A surface that mixes greasy side chains with acidic ones poses an awkward problem: a binder must cover the nonpolar patches without stripping water from charged groups that it cannot then satisfy. The site here is of that kind, spread over strands, helices and loops of the antitoxin of a RelE/RelB toxin-antitoxin system from Thermoactinomycetaceae. Every structure and binding outcome described here comes from computation, and none from measurement.

The target sequence, possibly one domain of the protein, is: MLMQPALSTDVRKNWSEFFDMVVRGKPQAVQRNRDLAMFIALPHMREILKRYRFTLEIIQEDDGSFTGELQEVDLMWNTDSIDQLKKILAQDLMEYARNYMEEFNLHFHSPNRRDHFPYVLHVLIHDNLVDIVKLIDGDLERT

The binder is a nanobody, and its starting sequence is: QVQLQESGGGLVQPGGSLRLSCAASGTTIKYRALGWYRQAPGKERELVASISAYDHTKYAESVEGRFTISRDNVKNTLYLQMNSLKPEDTAMYYCRDYHSNSWGQGTQVTVSS

Modelled complex:
């Protein structure tokens, strides 16, 4: 590993100083025997994750309703109200992200869902539904 | 290949009840948006009810309060509970998986005295 890890025993002995260096300085690797982990401050994680956004594609159905899809995670909804479409999809996205982490080994080791992980993590570092709606790009174009 | 099979249709008197089932194969319905549609003779197919991946539901005004959409992820089956049936509810009923845009073959519901 090109990054020089801190030893886990030293981190335990000096936890407050280590945490402050992570938050105020830079990401740190930690080694315990052969196992490696990383500590990354939330602002640095936001920078890594900022490009993981959701693309909403909207199709108007023959009956006049709208079907929307979040392409990156295969979530869909059908509604008569475009205003409600983003809100409901964001609610389902939050639930999906929680379930992904609750059953992490199932989802992350699935070929179809491994690539969802950075999107899921990006959702989970936000605080509320309003913030999640802001991660969704796209509208039905109308003049 | 996603396959959907509807069942539970039949002849019922006005005011009666039916429960439609839509058994899915080739996919799990967990995390999927699904819907029930109907088509009466000479009319266009219309949405009856839909359910999101996490159970947000929507109903056509004509059936709200009378019909209930639900799913059972263990049985991999979508349901439509139809109460207080009216002659206007007579139609072929179809389930739809929005993700694959798959439709079932339909089950006939006939409401007549």
């Amino acid at each position: 590993m090109l990054m020089q890890p801190a030893l886990s025993t030293d981190v335990r002995k000096n936890w407050s100083e280590f945490f402050d260096m992570v938050v105020r300085g830079k990401p740190q690797a930690v080694q315990r025997n052969r196992d490696l982990a990383m500590f990354i401050a939330l602002p640095h994680m936001r920078e890594i994750l900022k490009r993981y956004r959701f693309t909403l594609e909207i199709i108007q159905e023959d009956d006049g309703s709208f079907t929307g899809e979040l392409q990156e995670v295969d979530l869909m909804w059908n509604t008569d109200s475009i205003d409600q479409l983003k809100k409901i999809l964001a609610q389902d996205l939050m639930e999906y992200a929680r379930n992904y982490m609750e059953e992490f080994n199932l989802h992350f080791h699935s070929p179809n869902r491994r690539d969802h992980f950075p999107y899921v993590l990006h959702v989970l570092i936000h605080d509320n539904l309003v913030d999640i709606v802001k991660l969704i790009d796209g509208d039905l174009e109308r003049t | 290949q996603v396959q959907l099979q509807e069942s539970g249709g039949g002849l019922v008197q006005p005011g009666g009840s039916l429960r439609l089932s839509c058994a899915a194969s080739g996919t799990t319905i967990k995390y999927r948006a699904l819907g029930w549609y109907r088509q009466a003779p000479g009319k266009e197919r219309e949405l009856v009810a839909s359910i999101s991946a996490y159970d947000h539901t929507k109903y056509a005004e004509s059936v709200e309060g009378r019909f209930t959409i639900s799913r059972d992820n263990v049985k991999n089956t979508l349901y439509l509970q139809m109460n207080s049936l009216k002659p206007e509810d007579t139609a072929m009923y179809y389930c739809r998986d929005y993700h694959s845009n798959s439709w079932g073959q339909g089950t006939q519901v006939t409401v007549s005295s």

Numbering runs sequentially along each chain, not by an antibody scheme. The binder's CDR1 loop meets the target's Met76 and Tyr96, CDR2 spans the strand residue Trp77 and the helical stretch from Ile88 to Asn99, and CDR3 lies along the strands. This design is the first running best.

The first trial changes binder serine 52 to glutamate and lysine 58 to arginine, both in CDR2. Ser52 rests against the target's Trp77 and hydrogen-bonds to Asp92, while Lys58 touches Trp77 and forms a salt bridge with Asp80. Relative to the running best, the pair is likely very detrimental to binding. No reliable bound structure emerges. A carboxylate beside Asp92 could be repelled, though this trial cannot separate the two replacements.

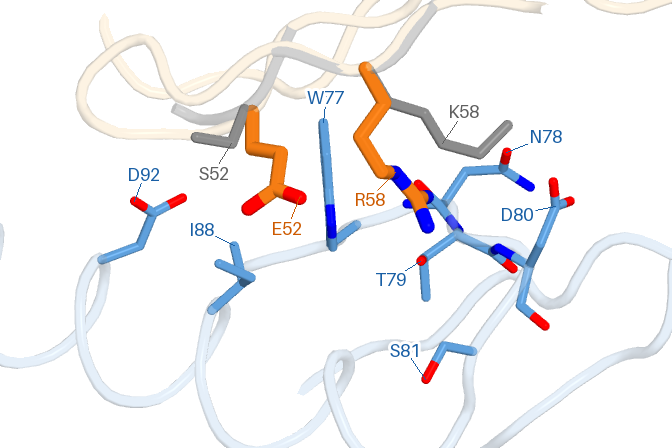
Serine 52 to glutamate and lysine 58 to arginine, overlaid on the earlier pose near target Trp77, Asp80 and Asp92, with old side chains gray, new ones orange and target residues blue. These views use one predicted model apiece and draw its polar contacts as dashes; some don't hold up in repeat predictions, and the text doesn't count them.

The second trial changes binder tyrosine 54 to serine. This CDR2 tyrosine lies across the target's helical Asp92, Glu95, Tyr96 and Asn99, and hydrogen-bonds to Asn99. The binder with serine should bind less avidly than the running best. Its placement is uncertain, but serine keeps a hydroxyl while giving up the ring, so lost coverage of the helix is a plausible cause.

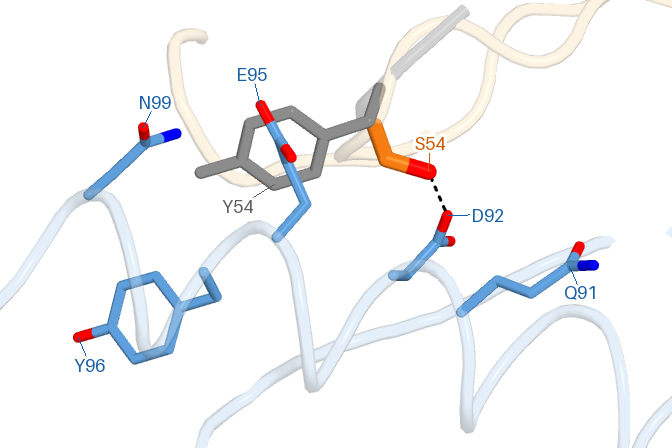
Tyrosine 54 to serine, beside target Asp92, Glu95, Tyr96 and Asn99.

The third trial changes binder lysine 30 to tyrosine and histidine 56 to isoleucine. Lys30, in CDR1, only grazes the target's Glu103. His56, in CDR2, touches Ile88 and Gln91 and hydrogen-bonds to Gln91 and Asp92. Together they are likely a major setback, and the complex cannot be modelled with confidence. Isoleucine cannot make histidine's side-chain hydrogen bonds, but the loss of the lysine may also matter.

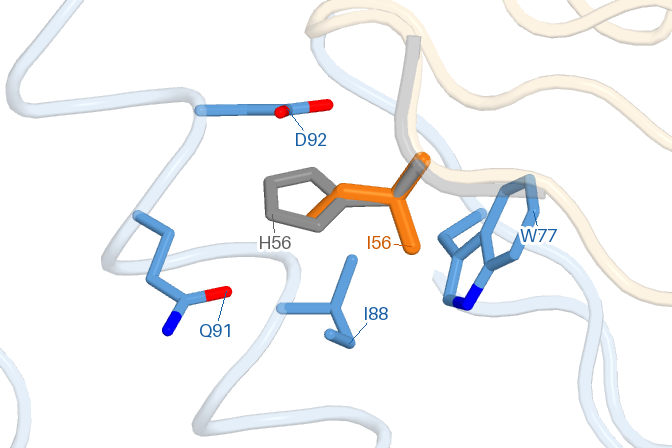
Histidine 56 to isoleucine, overlaid on the earlier pose near target Ile88, Gln91 and Asp92.

The fourth trial changes binder serine 52 to methionine, at the spot between the target's Trp77 and Asp92. Placed in the running best, this replacement is predicted to shift binding very unfavorably. No dependable pose results. Methionine is uncharged, so repulsion cannot be the whole story at this position; extra bulk and loss of the hydroxyl are probable causes.

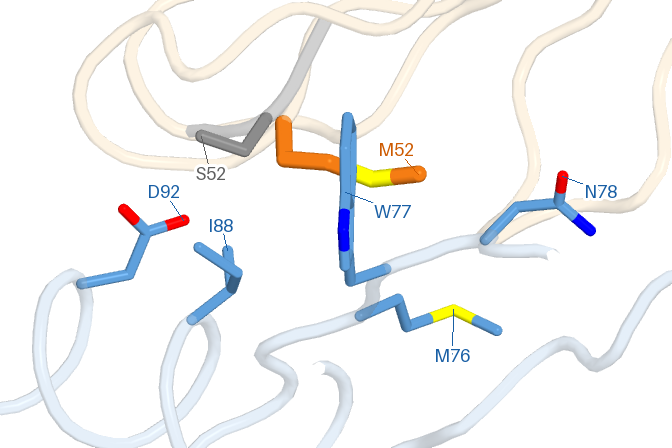
Serine 52 to methionine, overlaid on the earlier pose near target Met76, Trp77 and Asp92.

For the fifth trial, consider binder tyrosine 31 to leucine, in CDR1, where the tyrosine leans on the target's Tyr96 and hydrogen-bonds to His107. The replacement tends to improve predicted binding. Leucine keeps the Tyr96 contact and forfeits the hydrogen bond. Perhaps a compact hydrophobe fits more comfortably, though the contacts alone do not explain the gain. Leu31 joins the running best.

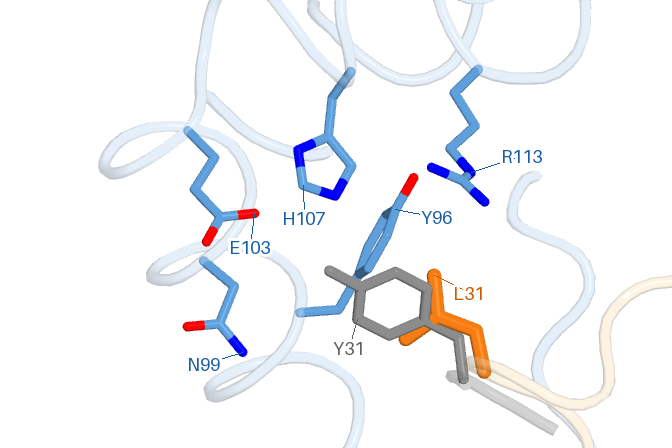
Tyrosine 31 to leucine, beside target Tyr96 and His107.

The sixth trial changes binder lysine 58 to arginine on its own. The lysine touches the target's Trp77 and Asp80, forming a salt bridge with the latter. This replacement is likely beneficial for binding, relative to the running best. Arginine keeps the salt bridge and the Trp77 contact, reaches Thr79, and hydrogen-bonds to both the side chain and backbone of Asn78. Its broad guanidinium group can serve several partners at once, which apparently outweighs the hydrogen bonds lost from binder His56 to Asp92 and from binder His99 to the Asp74 backbone. Arg58 is carried forward, and suspicion for the first trial now falls on Glu52.

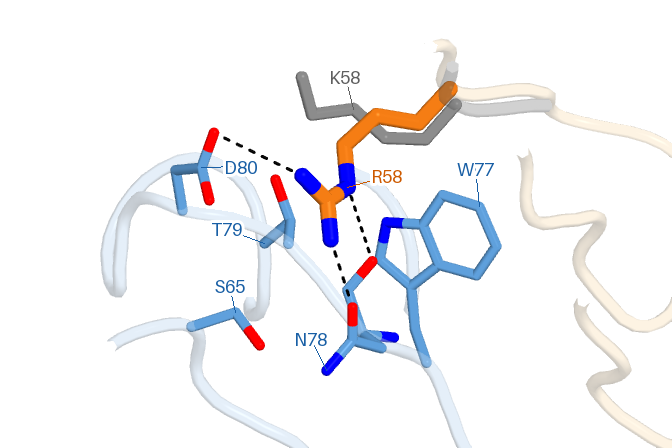
Lysine 58 to arginine, beside target Trp77, Asn78, Thr79 and Asp80.

The seventh trial changes binder tyrosine 54 to glutamine and tyrosine 98 to serine. Tyr54 covers the target's Asp92, Glu95 and Tyr96, hydrogen-bonding to Asn99 and, through the backbone, to Asp92. Tyr98, in CDR3, lies on Met76 and Asn78. This binder should bind far less avidly than the running best. It has no trustworthy pose. Removing a ring from both the helix and the strand probably sacrifices much buried surface, in shares that cannot be told apart.

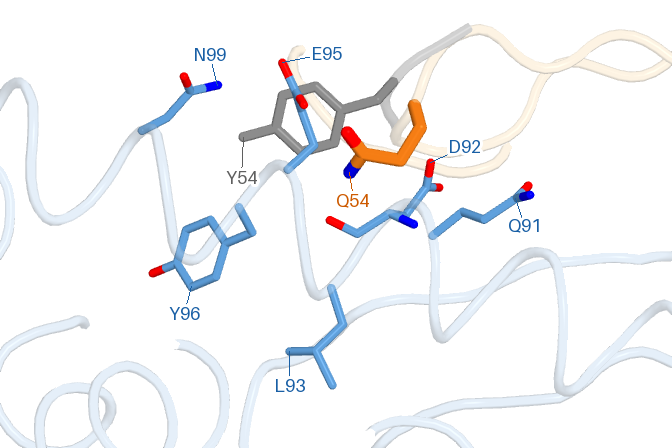
Tyrosine 54 to glutamine, overlaid on the earlier pose near target Asp92, Glu95, Tyr96 and Asn99.

The eighth trial changes binder alanine 33 to phenylalanine, in CDR1, where the alanine touches the target's Met76 and Trp77. This is likely a large setback. The ring keeps those contacts and reaches Asn78, while binder His56 regains its bond to Asp92 and His99 meets Asp74. However, binder Ser50 leaves Trp77, Tyr98 leaves Asn78 and His99 leaves Leu75. The rigid ring may be crowding its neighbors, although these exchanges explain the size of the drop poorly.

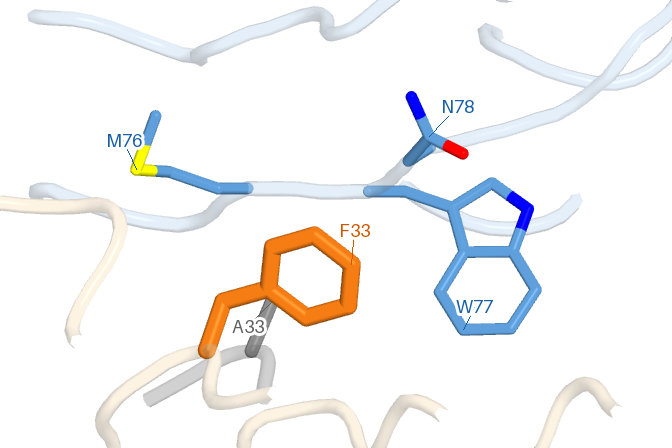
Alanine 33 to phenylalanine, beside target Met76, Trp77 and Asn78.

The ninth trial changes binder alanine 53 to lysine, at a CDR2 position whose backbone hydrogen-bonds to the target's Asp92. In the running best, this replacement is expected to shift binding sharply for the worse. No convincing complex forms in the model. A positive charge might seem suited to the nearby acids, but with the backbone so close to the target there is probably no room for a long side chain.

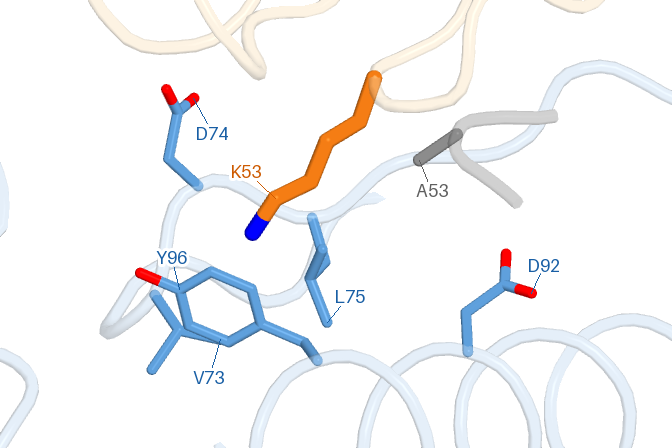
Alanine 53 to lysine, beside target Asp74, Leu75 and Asp92.

For the tenth trial, consider binder alanine 33 to leucine together with tyrosine 54 to phenylalanine. Ala33 touches the target's Met76 and Trp77, and Tyr54 lies along the helix with hydrogen bonds to Asp92 and Asn99. The pair tends to improve predicted binding. Leu33 extends to Asn78, and Phe54 covers Asp92, Glu95, Tyr96 and Asn99 without either hydrogen bond. Elsewhere, binder Lys30 gains a salt bridge with Glu103, and the bonds from His56 to Asp92 and from His99 to the Asp74 backbone return. Binder Ser50 slips away from Trp77, and His99 from Leu75. Leucine may fill space more adaptably than a ring at 33, and the hydroxyl at 54 appears dispensable, but neither replacement can take the credit alone. Both enter the running best.

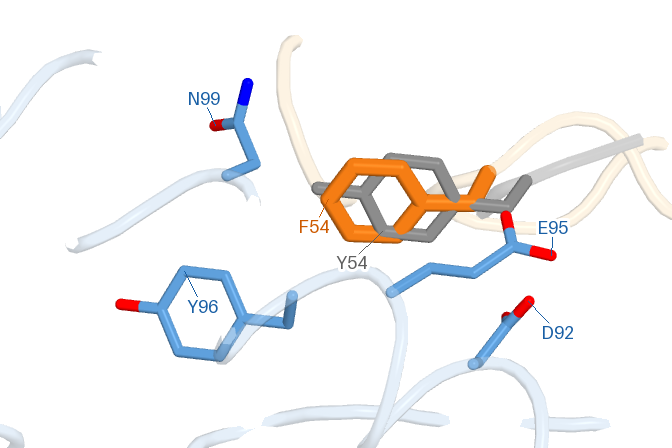
Tyrosine 54 to phenylalanine, beside target Asp92, Glu95, Tyr96 and Asn99.

The eleventh trial changes binder phenylalanine 54 to leucine, replacing the ring that spans the target's Asp92, Glu95, Tyr96 and Asn99. This is likely detrimental to binding, relative to the running best. Leucine reaches only Asp92 and Glu95. Binder His56 gains a hydrogen bond to Glu95, but Lys30 loses Glu103, Leu33 loses Asn78 and Ser52 loses its bond to Asp92. Hydrophobicity alone seems insufficient without the reach and flat face of a ring.

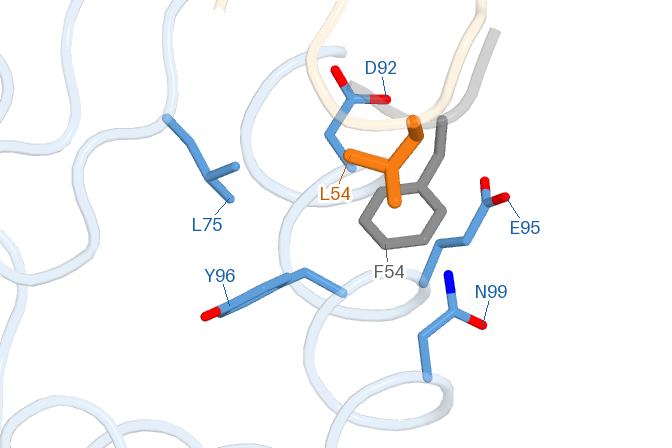
Phenylalanine 54 to leucine, beside target Asp92, Glu95, Tyr96 and Asn99.

The twelfth trial changes binder serine 50 to tyrosine, in CDR2, where the serine now just brushes the target's Trp77. The binder with tyrosine should bind much less avidly than the running best. Its pose is unresolved. A light contact need not mean spare room, and the ring may collide with Trp77 or the binder residues around it.

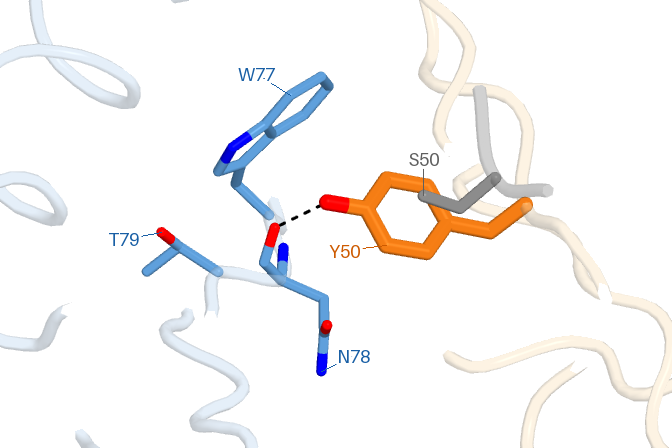
Serine 50 to tyrosine, beside target Trp77, Asn78 and Thr79.

The thirteenth trial changes binder leucine 33 to glutamate, where the leucine nestles against the target's Met76, Trp77 and Asn78. This is likely a severe setback, with no credible bound arrangement. Burying a carboxylate against a largely nonpolar patch, with no positive partner, would carry a high cost in lost hydration.

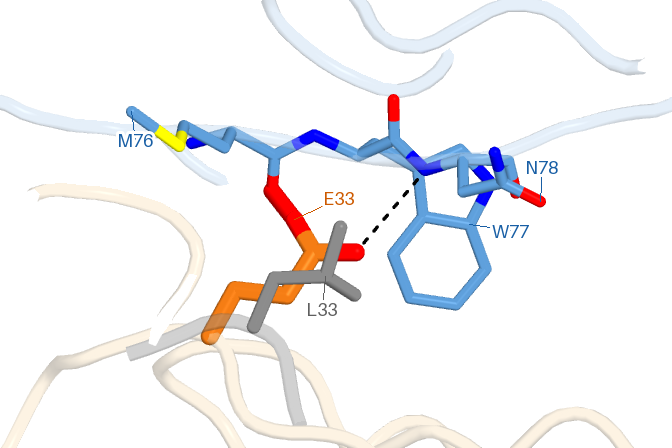
Leucine 33 to glutamate, beside target Met76, Trp77 and Asn78.

The fourteenth trial changes binder serine 52 to phenylalanine and arginine 58 to serine. Ser52 links the target's Trp77 and Asp92, while Arg58 engages the stretch from Trp77 to Asp80. Placed in the running best, the pair is predicted to shift binding strongly in the unfavorable direction. The model settles on no reliable pose. Either the bulk at 52 or the loss of arginine's polar network could be responsible.

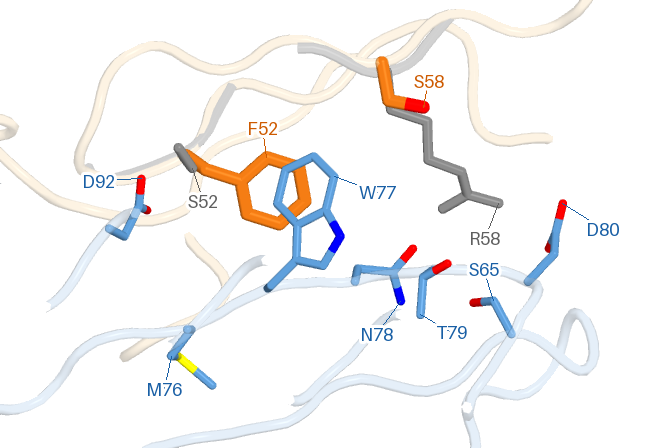
Serine 52 to phenylalanine and arginine 58 to serine, overlaid on the earlier pose near target Trp77, Asn78, Asp80 and Asp92.

For the fifteenth trial, consider binder alanine 53 to valine, where the alanine now lightly touches the target's Leu75 and Asp92. The replacement tends to worsen predicted binding greatly. Valine merely skims Leu75, while binder Ser52 loses its bond to Asp92, Phe54 leaves Asn99 and His56 leaves Ile88. Even a small branch seems to displace CDR2, which agrees with the result for lysine.

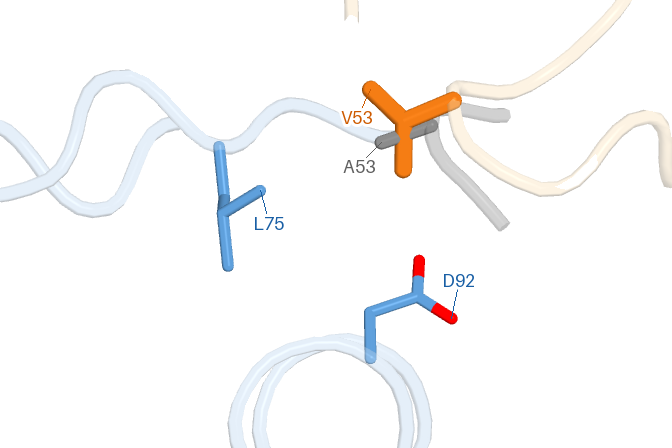
Alanine 53 to valine, beside target Leu75 and Asp92.

The sixteenth trial changes binder phenylalanine 54 to asparagine, putting an amide where the ring covers the target's helix between Asp92 and Asn99. Relative to the running best, this is likely highly detrimental to binding. Asparagine hydrogen-bonds to the Asp92 backbone and touches Glu95, but misses Tyr96 and Asn99. The neighbors shift as they do with leucine, and binder Lys30 also ends up near the like-charged target Arg113. New hydrogen bonds apparently cannot repay the lost ring.

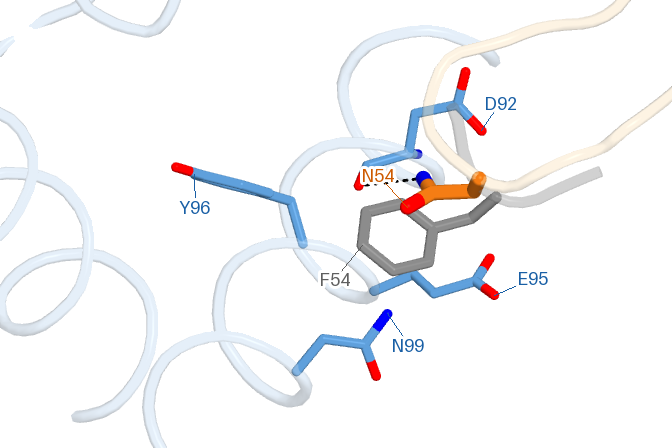
Phenylalanine 54 to asparagine, beside target Asp92, Glu95, Tyr96 and Asn99.

The seventeenth trial changes binder phenylalanine 54 to aspartate, again facing the target's Asp92, Glu95, Tyr96 and Asn99. This binder should bind far less avidly than the running best, and its position on the target is undetermined. Aspartate lacks the ring and probably adds repulsion from Asp92 and Glu95.

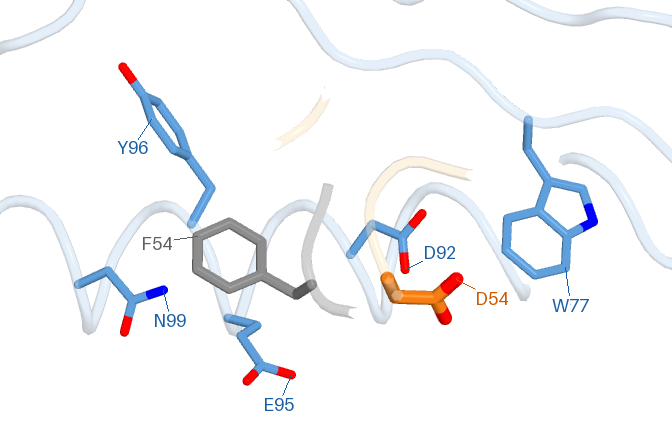
Phenylalanine 54 to aspartate, beside target Asp92, Glu95, Tyr96 and Asn99.

The eighteenth trial changes binder serine 52 to tyrosine, where the serine touches the target's Trp77 and hydrogen-bonds to Asp92. This is likely a major setback. Tyrosine contacts Met76, Trp77 and Asp92 but lacks the hydrogen bond. Binder Phe54 loses Asp92, and His56 loses both Ile88 and its bond to Gln91. The ring seems to wedge CDR2 off the helix, consistent with the poor predictions for every variant enlarged at 52.

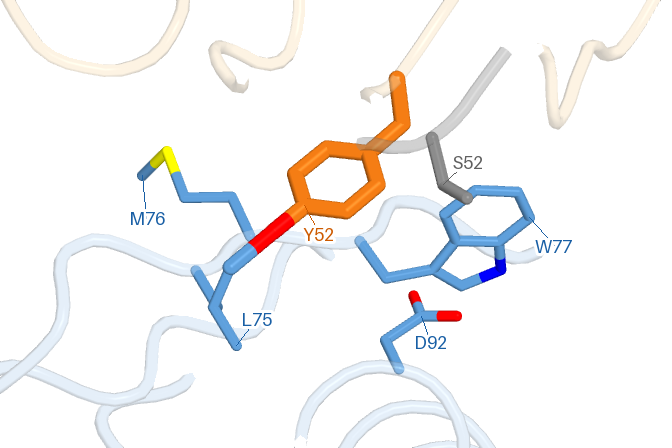
Serine 52 to tyrosine, beside target Met76, Trp77 and Asp92.

The best design overall is that of the tenth trial, carrying Leu31, Leu33, Phe54 and Arg58. It is predicted to bind far better than the starting design, with a confidently modelled interface.

Its sequence is: QVQLQESGGGLVQPGGSLRLSCAASGTTIKLRLLGWYRQAPGKERELVASISAFDHTRYAESVEGRFTISRDNVKNTLYLQMNSLKPEDTAMYYCRDYHSNSWGQGTQVTVSS

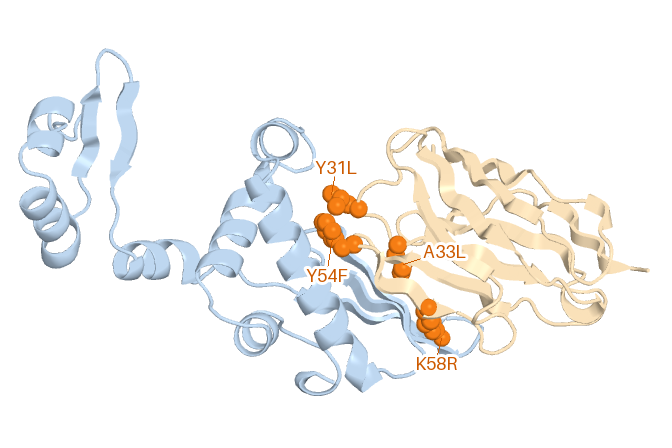
The final complex, with the target pale blue, the binder pale orange and the side chains that differ from the start as orange spheres.

Against this target, the predictions favor a binder that covers both the strand at Met76 and Trp77 and the helix around Asp92. They favor an aromatic ring at binder position 54, leucine at 31 against Tyr96, and arginine at 58 to engage Asn78 and Asp80. Leucine suits 33, though it is tested only alongside Phe54. Positions 50, 52 and 53 do best small, with Ser52 hydrogen-bonding to Asp92.

The modelled interface also uses binder His56 against target Gln91 and Asp92, Tyr98 and His99 against Met76, and salt bridges from Lys30 to Glu103 and Arg96 to Glu61, although no trial isolates these residues. The predictions argue against added bulk at 50, 52 and 53, a phenylalanine at 33, non-aromatic side chains at 54, and acidic side chains facing either the nonpolar strand or the acidic helix.